# Mutating a helical minibinder against a bacterial synthase

The starting design is an 87-residue, three-helix minibinder that lies across a β-sheet of its target, bacterial 2-C-methyl-D-erythritol 2,4-cyclodiphosphate synthase. Nothing here is measured in a lab: the structures and every verdict on a mutation are computer predictions.

Target sequence: MGNSTRIGQGIDVHPLVEGRPLIVGGVGIPYDRGLEGDTDGDVLTHALMDAILGALALGDLGTYFKSDDPRVQGASSLTLLQQVVVMMKHHGYQLVSADMTIVAQKPKMAPYILAMRENLSRVCECDLDRMSVKATTTDHLGALGREEGIMALCVVLLGI

Starting binder: MSEAEEKFEIMKKFDRHFVNQYALQVEEAEKKKGRPLTFEEKAEIFGGIANIFAKQFPKLSLEELKKLRKNLDEEDKKLKEELEKLR

The two are predicted to dock like this:
């Protein structure tokens, strides 16, 4: 039998726009702008989905959740993550660890990180201490430092 | 520690490298062009780096990842020095 553990990485970025709520890790964050996207724009949850799919060599989010699908339009990204978790379990894997980074100049993410970890670990059916979320800035450098968008990165370790 | 666990620990540290590469490539391109990049130009830079980091790096051997980590640390130092000279 081959190796029973796998590693994957997901990286996503969404523009900050007026007129949308800001949803990150399933948490509604009070702010004057939100993330653009076909779904709720939840960049952190998207990076996690891409990391899991990548670890299984199943492609990326766009492979399974098409932008022109009415069931995707406006959907909660946590609902889509639940579907990715079902796919992961069907392939015989579970999430062993996730390490995630939110890159945003503003707003400050720290007050919301625990709730994000709670949402993501609940959907992934793993212990809270297996779901790490961190936040950083580019120290005002580049498009992210100019508050034009928010980026998320995720590395996962899957096991049987 | 298994090989996958060692890879996981190395790859966890690539977040800062990705952030630095994206920010510096955008800034360098804007200075070269003499104008802000369009959304499409920024998306092209993002996609190129993301393809390497998210799709190619997880396929590397542990020894290749160790070399890569060392090279990325060195490259980040050089890029930061180059940008300071351009300011």
């Amino acid at each position: 039998m081959g190796n029973s553990t796998r590693i994957g990485q997901g990286i996503d970025v969404h523009p900050l726009v007026e007129g949308r709520p800001l949803i990150v890790g399933g948490v509604g964050i009070p702010y004057d702008r939100g993330l653009e996207g076909d779904t709720d724009g939840d960049v952190l949850t998207h990076a996690l989905m891409d990391a899991i799919l990548g670890a299984l060599a199943l492609g990326d989010l766009g492979t399974y959740f098409k932008s022109d699908d009415p069931r995707v339009q406006g959907a909660s990204s946590l609902t889509l993550l639940q579907q990715v978790v079902v796919m992961m379990k069907h392939h015989g894997y579970q999430l062993v660890s996730a390490d995630m980074t939110i890159v945003a100049q503003k707003p400050k993410m720290a007050p919301y990180i625990l709730a994000m970890r709670e949402n993501l670990s609940r959907v992934c059916e793993c212990d809270l201490d297996r779901m790490s979320v961190k936040a950083t800035t580019t120290d005002h450098l580049g498009a992210l430092g100019r508050e034009e968008g928010i980026m998320a990165l995720c590395v996962v370790l899957l096991g049987i | 520690m298994s090989e996958a666990e060692e890879k996981f620990e190395i790859m966890k540290k690539f977040d800062r490298h990705f952030v630095n590469q994206y920010a510096l490539q955008v800034e360098e391109a804007e200075k070269k062009k003499g104008r802000p990049l369009t959304f499409e130009e920024k998306a092209e830079i993002f996609g190129g780096i993301a393809n390497i980091f998210a799709k190619q790096f997880p396929k590397l051997s542990l020894e290749e990842l160790k070399k890569l980590r060392k090279n990325l640390d060195e490259e980040d130092k050089k890029l930061k020095e180059e940008l300071e000279k351009l300011r």

On binder helix 1, F8, M11 and F18 cover hydrophobic sheet residues, including target I7, I11, L153 and V155. Binder D15 hydrogen-bonds to target T101, and binder R16 to target T136 and the T137 backbone. From helix 2, binder F46 rests on target I11, D12, V13 and M151. At the edge, binder E30 and K42 form salt bridges with target R146 and E148, respectively.

Each variant is built on, and compared with, the current lead, meaning the best design so far.

## The charged edge and the binder's ends

N20D/P36K ranks better than the start and becomes the current lead. Binder position 20 has no stable contact before or after. Position 36, in a loop, previously had none either, but the lysine forms a salt bridge with target E148 and lies against target R146 despite their like charges. That bridge is a plausible source of the gain, though the mutations are not separated. Elsewhere, binder R87 pairs with target D139, binder E27 hydrogen-bonds to the target G142 backbone, and binder D15 sits near target D99.

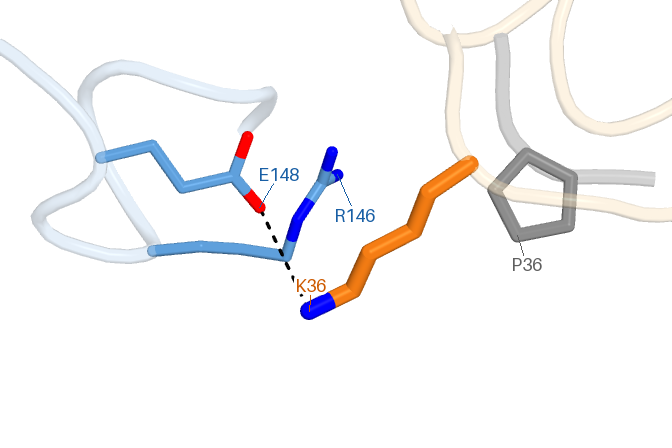
P36K beside target R146 and E148, with the old side chain in gray, the new one in orange and target residues in blue. These views use one predicted model apiece and draw its polar contacts as dashes; the discussion ignores those that don't recur across predictions.

E5R/L83E is strongly disfavored by the calculation. Binder R5 makes fuller contact with target L157 than the glutamate did, but E83 only grazes target L141, which the leucine covered. Binder R87 also loses its hold on target D139 and L141. Putting a charge beside a hydrophobic loop residue may be the problem, although position 5 could contribute.

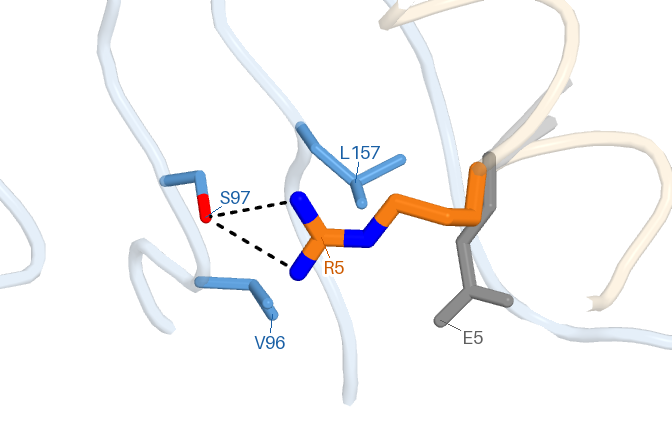
E5R with target V96, S97 and L157.

E30Y/R87E also ranks far worse. The tyrosine gives up binder E30's salt bridge to target R146 and finds no lasting contact. Binder E87 still touches target L141 but loses the arginine's salt bridge and backbone hydrogen bond to target D139. Both mutations remove a complementary charge, so either could be responsible.

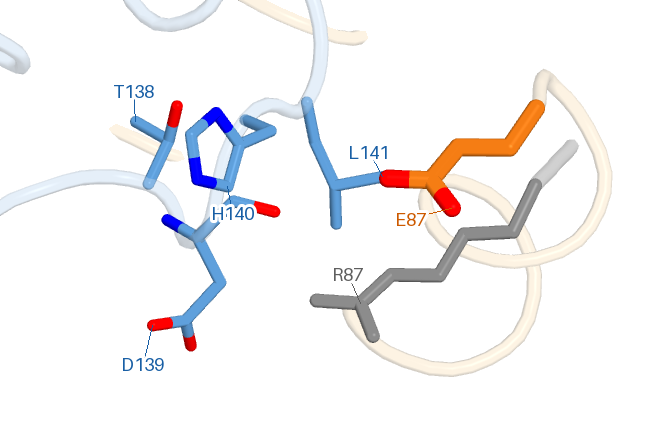
R87E with the target loop T138, D139, H140 and L141.

## Helix 1 and its neighboring loop

E5Y/R16A is expected to reduce affinity sharply. Binder Y5 settles against target L157, while A16 cannot make the arginine's hydrogen bonds to target T136 and T137. Losing those is the likelier cause, but the pair does not isolate it.

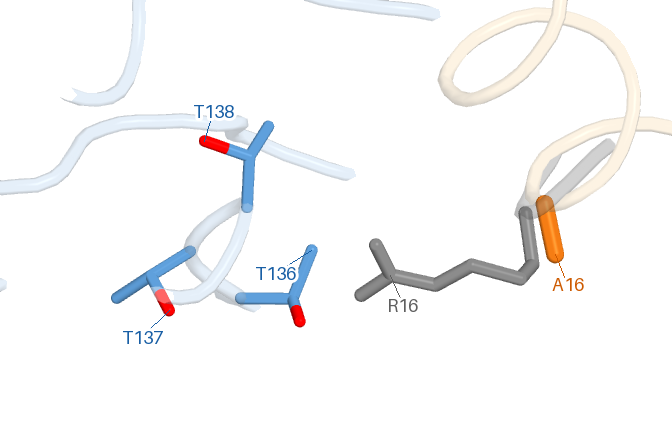
R16A next to target T136, T137 and T138.

D15P ranks worse. Binder residue 15 keeps its contact with target L153 and no longer puts a negative charge near target D99, but it loses the hydrogen bond to target T101. Proline also lacks the backbone NH that a helix needs, so it probably strains helix 1.

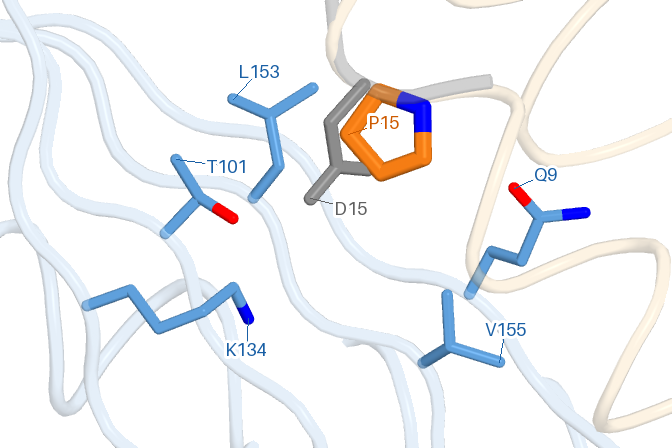
D15P among target Q9, T101, K134, L153 and V155.

The charge reversal K36E is disfavored. Binder E36 now pairs with target R146 and faces the like charge of target E148, the opposite of the lysine's arrangement. Meanwhile binder E27 loses its own bridge to target R146. With binder E27 and E30 already serving that arginine, another acid may simply compete, leaving target E148 with less support.

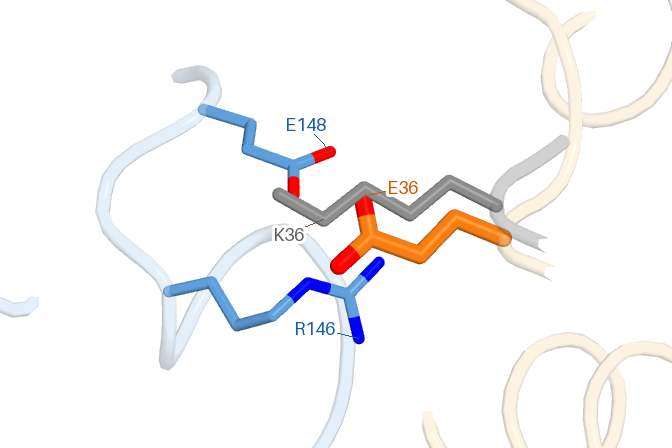
K36E near target R146 and E148.

A4Q/E27Q ranks below the current lead. Binder Q4 touches target T5, as the alanine did. Binder Q27 only brushes target L141 and G142, losing the glutamate's salt bridge to target R146 and hydrogen bond to the G142 backbone. This suggests that the charge at 27 matters, though A4Q may share the cost.

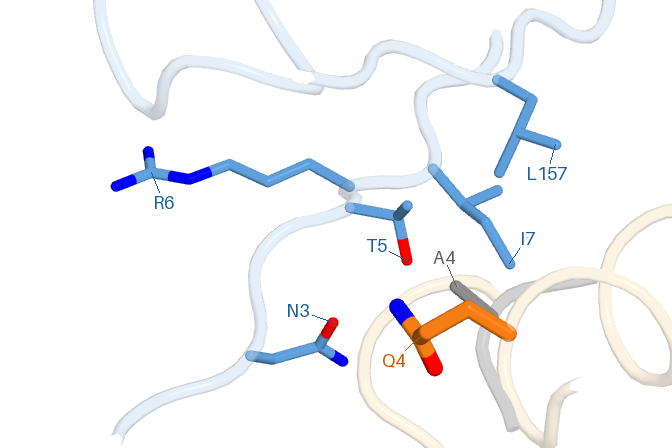
A4Q with target N3, T5, R6, I7 and L157.

R16H alone is expected to reduce affinity. The histidine makes no steady contact, and the hydrogen bonds to target T136 and T137 disappear, as they did with alanine. Arginine's reach and hydrogen-bond donors seem to be what this site needs.

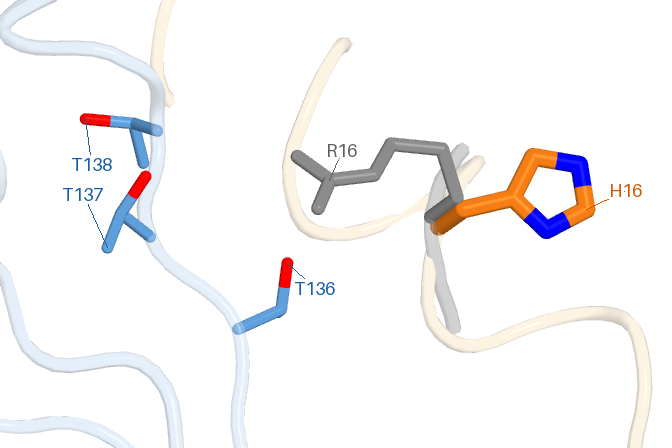
R16H alongside target T136, T137 and T138.

## The middle of the sheet and helix 2

The calculation disfavors P58L. The binder's proline lightly touches target I7 and Q9, whereas leucine sits against target I7 and G8. Binder A54 loses contact with target I11, so the bulkier residue may shift helix 2, but the contacts give no clear explanation.

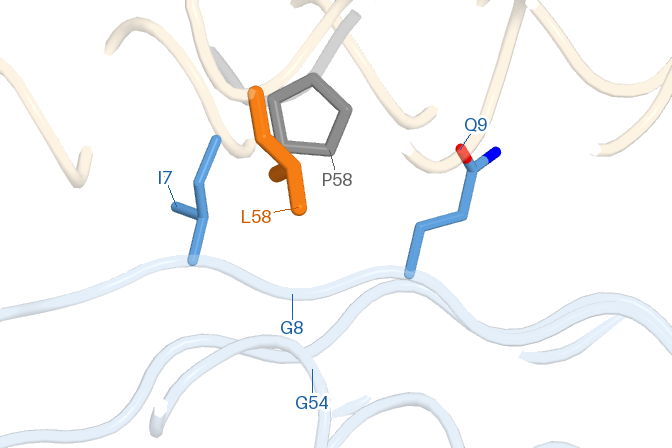
P58L with target I7, G8, Q9 and G54.

D15A ranks far better and becomes the current lead, retaining N20D/P36K. Alanine hardly touches target T101 or L153, and the hydrogen bond to T101 is gone, but so is the charge near target D99. Binder F53 gains packing and a backbone hydrogen bond with target Q9, while binder F18 loses its contacts with target I11, M151 and L153.

The likely lesson is that an acid in this partly hydrophobic spot, close to another acid, costs more than its hydrogen bond repays. Proline removed the same charge and ranked worse, which fits alanine being much kinder to a helix.

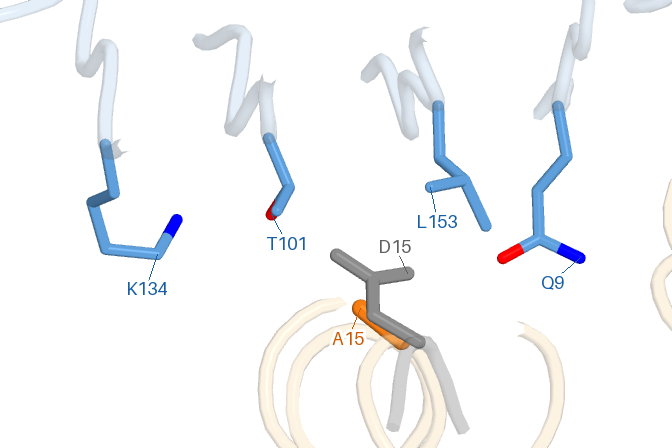
D15A with target Q9, T101, K134 and L153.

K12Q/F53L is heavily disfavored. Binder Q12 stays against target D99 and adds a hydrogen bond, but gives up the positive charge. Binder L53 keeps target Q9 and I11 while losing the phenylalanine's contacts with target G10 and L153 and the backbone hydrogen bond to Q9. Leucine may be too small to fill this space, although the lost lysine could also matter.

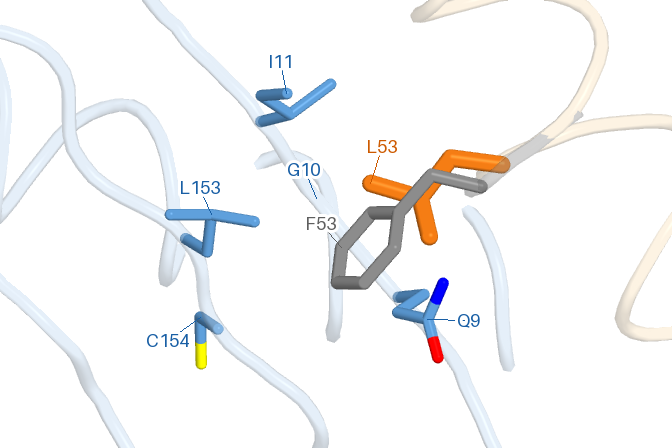
F53L over target Q9, G10, I11, L153 and C154.

F39Y/F57M is expected to enhance affinity, and both mutations join the current lead. Binder Y39 rests against target P15, which the phenylalanine only skimmed in the previous lead. Binder M57 touches target Q9 as lightly as F57 did. Aromatic rings pack well on proline, so position 39 offers the more visible explanation, but neither mutation is tested alone.

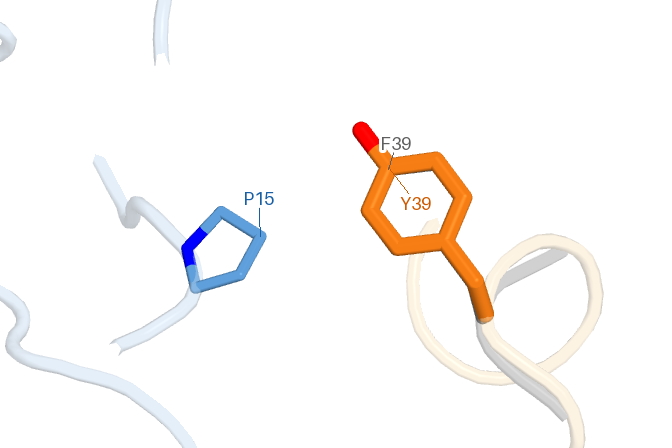
F39Y against target P15.

## The sheet's outer strands and the target loop

M11R/P58A ranks far worse, and the prediction no longer places the binder with confidence, so new contacts cannot be read. In the current lead, binder M11 lies on target I7, Q9 and V155, and binder P58 on target Q9. Forcing a charge into the methionine's largely hydrophobic site is a reasonable suspect, with P58A possibly adding to the loss.

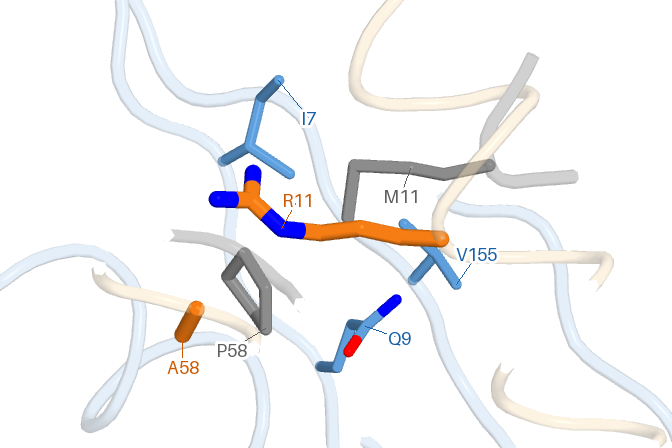
M11R and P58A with target I7, Q9 and V155.

E3D ranks about the same and is not carried forward. Binder E3 has no persistent contact, and the aspartate just grazes target N3. A conservative change at the fringe apparently matters little, despite some reshuffled packing elsewhere.

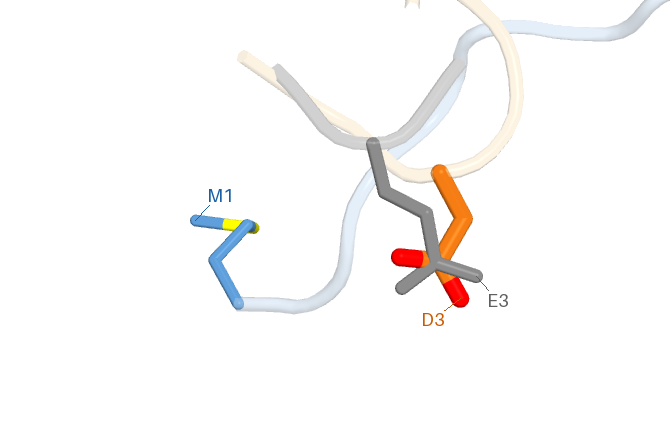
E3D near target M1.

K12G/R16G is expected to weaken binding greatly, and it yields no reliable bound arrangement. It removes the binder side chains that met target D99, T136 and T137. Glycines one turn apart probably also loosen helix 1, so lost contacts and lost structure cannot be told apart.

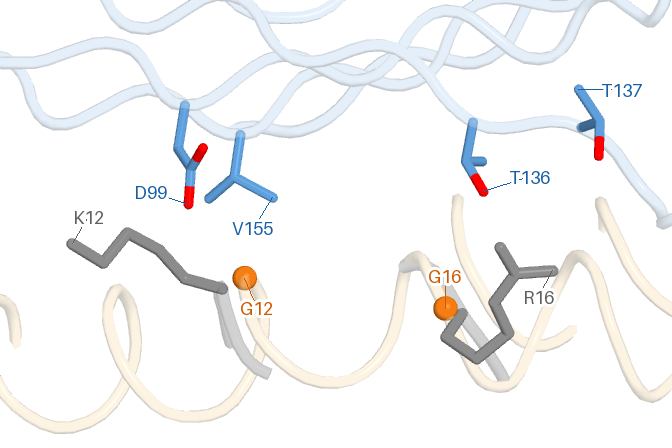
K12G and R16G with target D99, T136, T137 and V155.

R87F is strongly disfavored. The binder's arginine hydrogen-bonds to the backbone of target D139 and lies against target L141, while phenylalanine makes only glancing contact with either. This single mutation suggests that hydrophobic bulk cannot replace a long, flexible hydrogen-bond donor here, consistent with the earlier variant containing R87E.

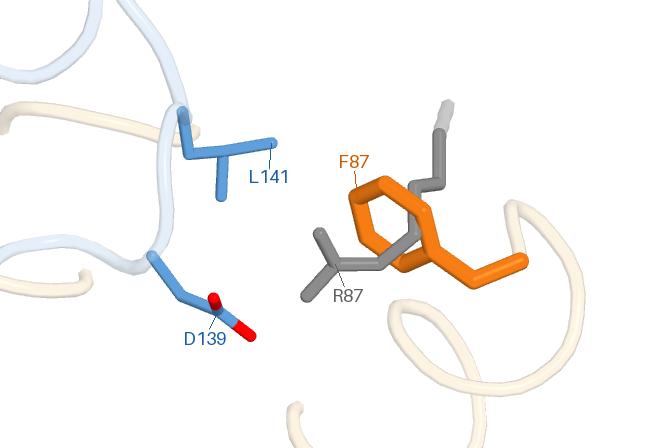
R87F by target D139 and L141, with the old binder laid onto the new pose.

## What the target wants from a binder

The best design overall is N20D/P36K/D15A/F39Y/F57M. It ranks far better than the start, and its interface is predicted with confidence.

Final binder: MSEAEEKFEIMKKFARHFVDQYALQVEEAEKKKGRKLTYEEKAEIFGGIANIFAKQMPKLSLEELKKLRKNLDEEDKKLKEELEKLR

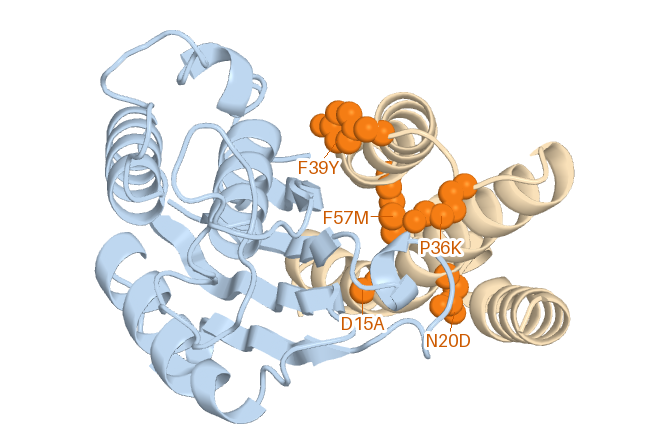
The whole final complex, with the target in pale blue, the binder in pale orange and side chains that differ from the start as orange spheres.

The predictions favor hydrophobic coverage of the sheet. Binder F8 and M11 cover the area around target V155, binder F46 and F53 flank target I11, and binder Y39 meets target P15. At the other end of the site, binder L83 sits on target L141. F8 and F46 are never mutated, so their importance rests on contacts alone. At binder position 15, small, neutral, helix-friendly alanine is preferred to aspartate or proline.

Around that core, the predictions favor specific polar partners. Single mutations support arginine at binder 16 for target T136 and T137, arginine at binder 87 for the target D139 backbone, and lysine over glutamate at binder 36 near target E148. Paired mutations suggest, less firmly, keeping binder E27 and E30 for target R146 and binder K12 beside target D99.

The calculations argue against an acid near target D99, charges on the hydrophobic patches, proline or paired glycines in helix 1, and leucine in place of binder P58. An added contact is no guarantee, since several disfavored variants gain one while giving up others.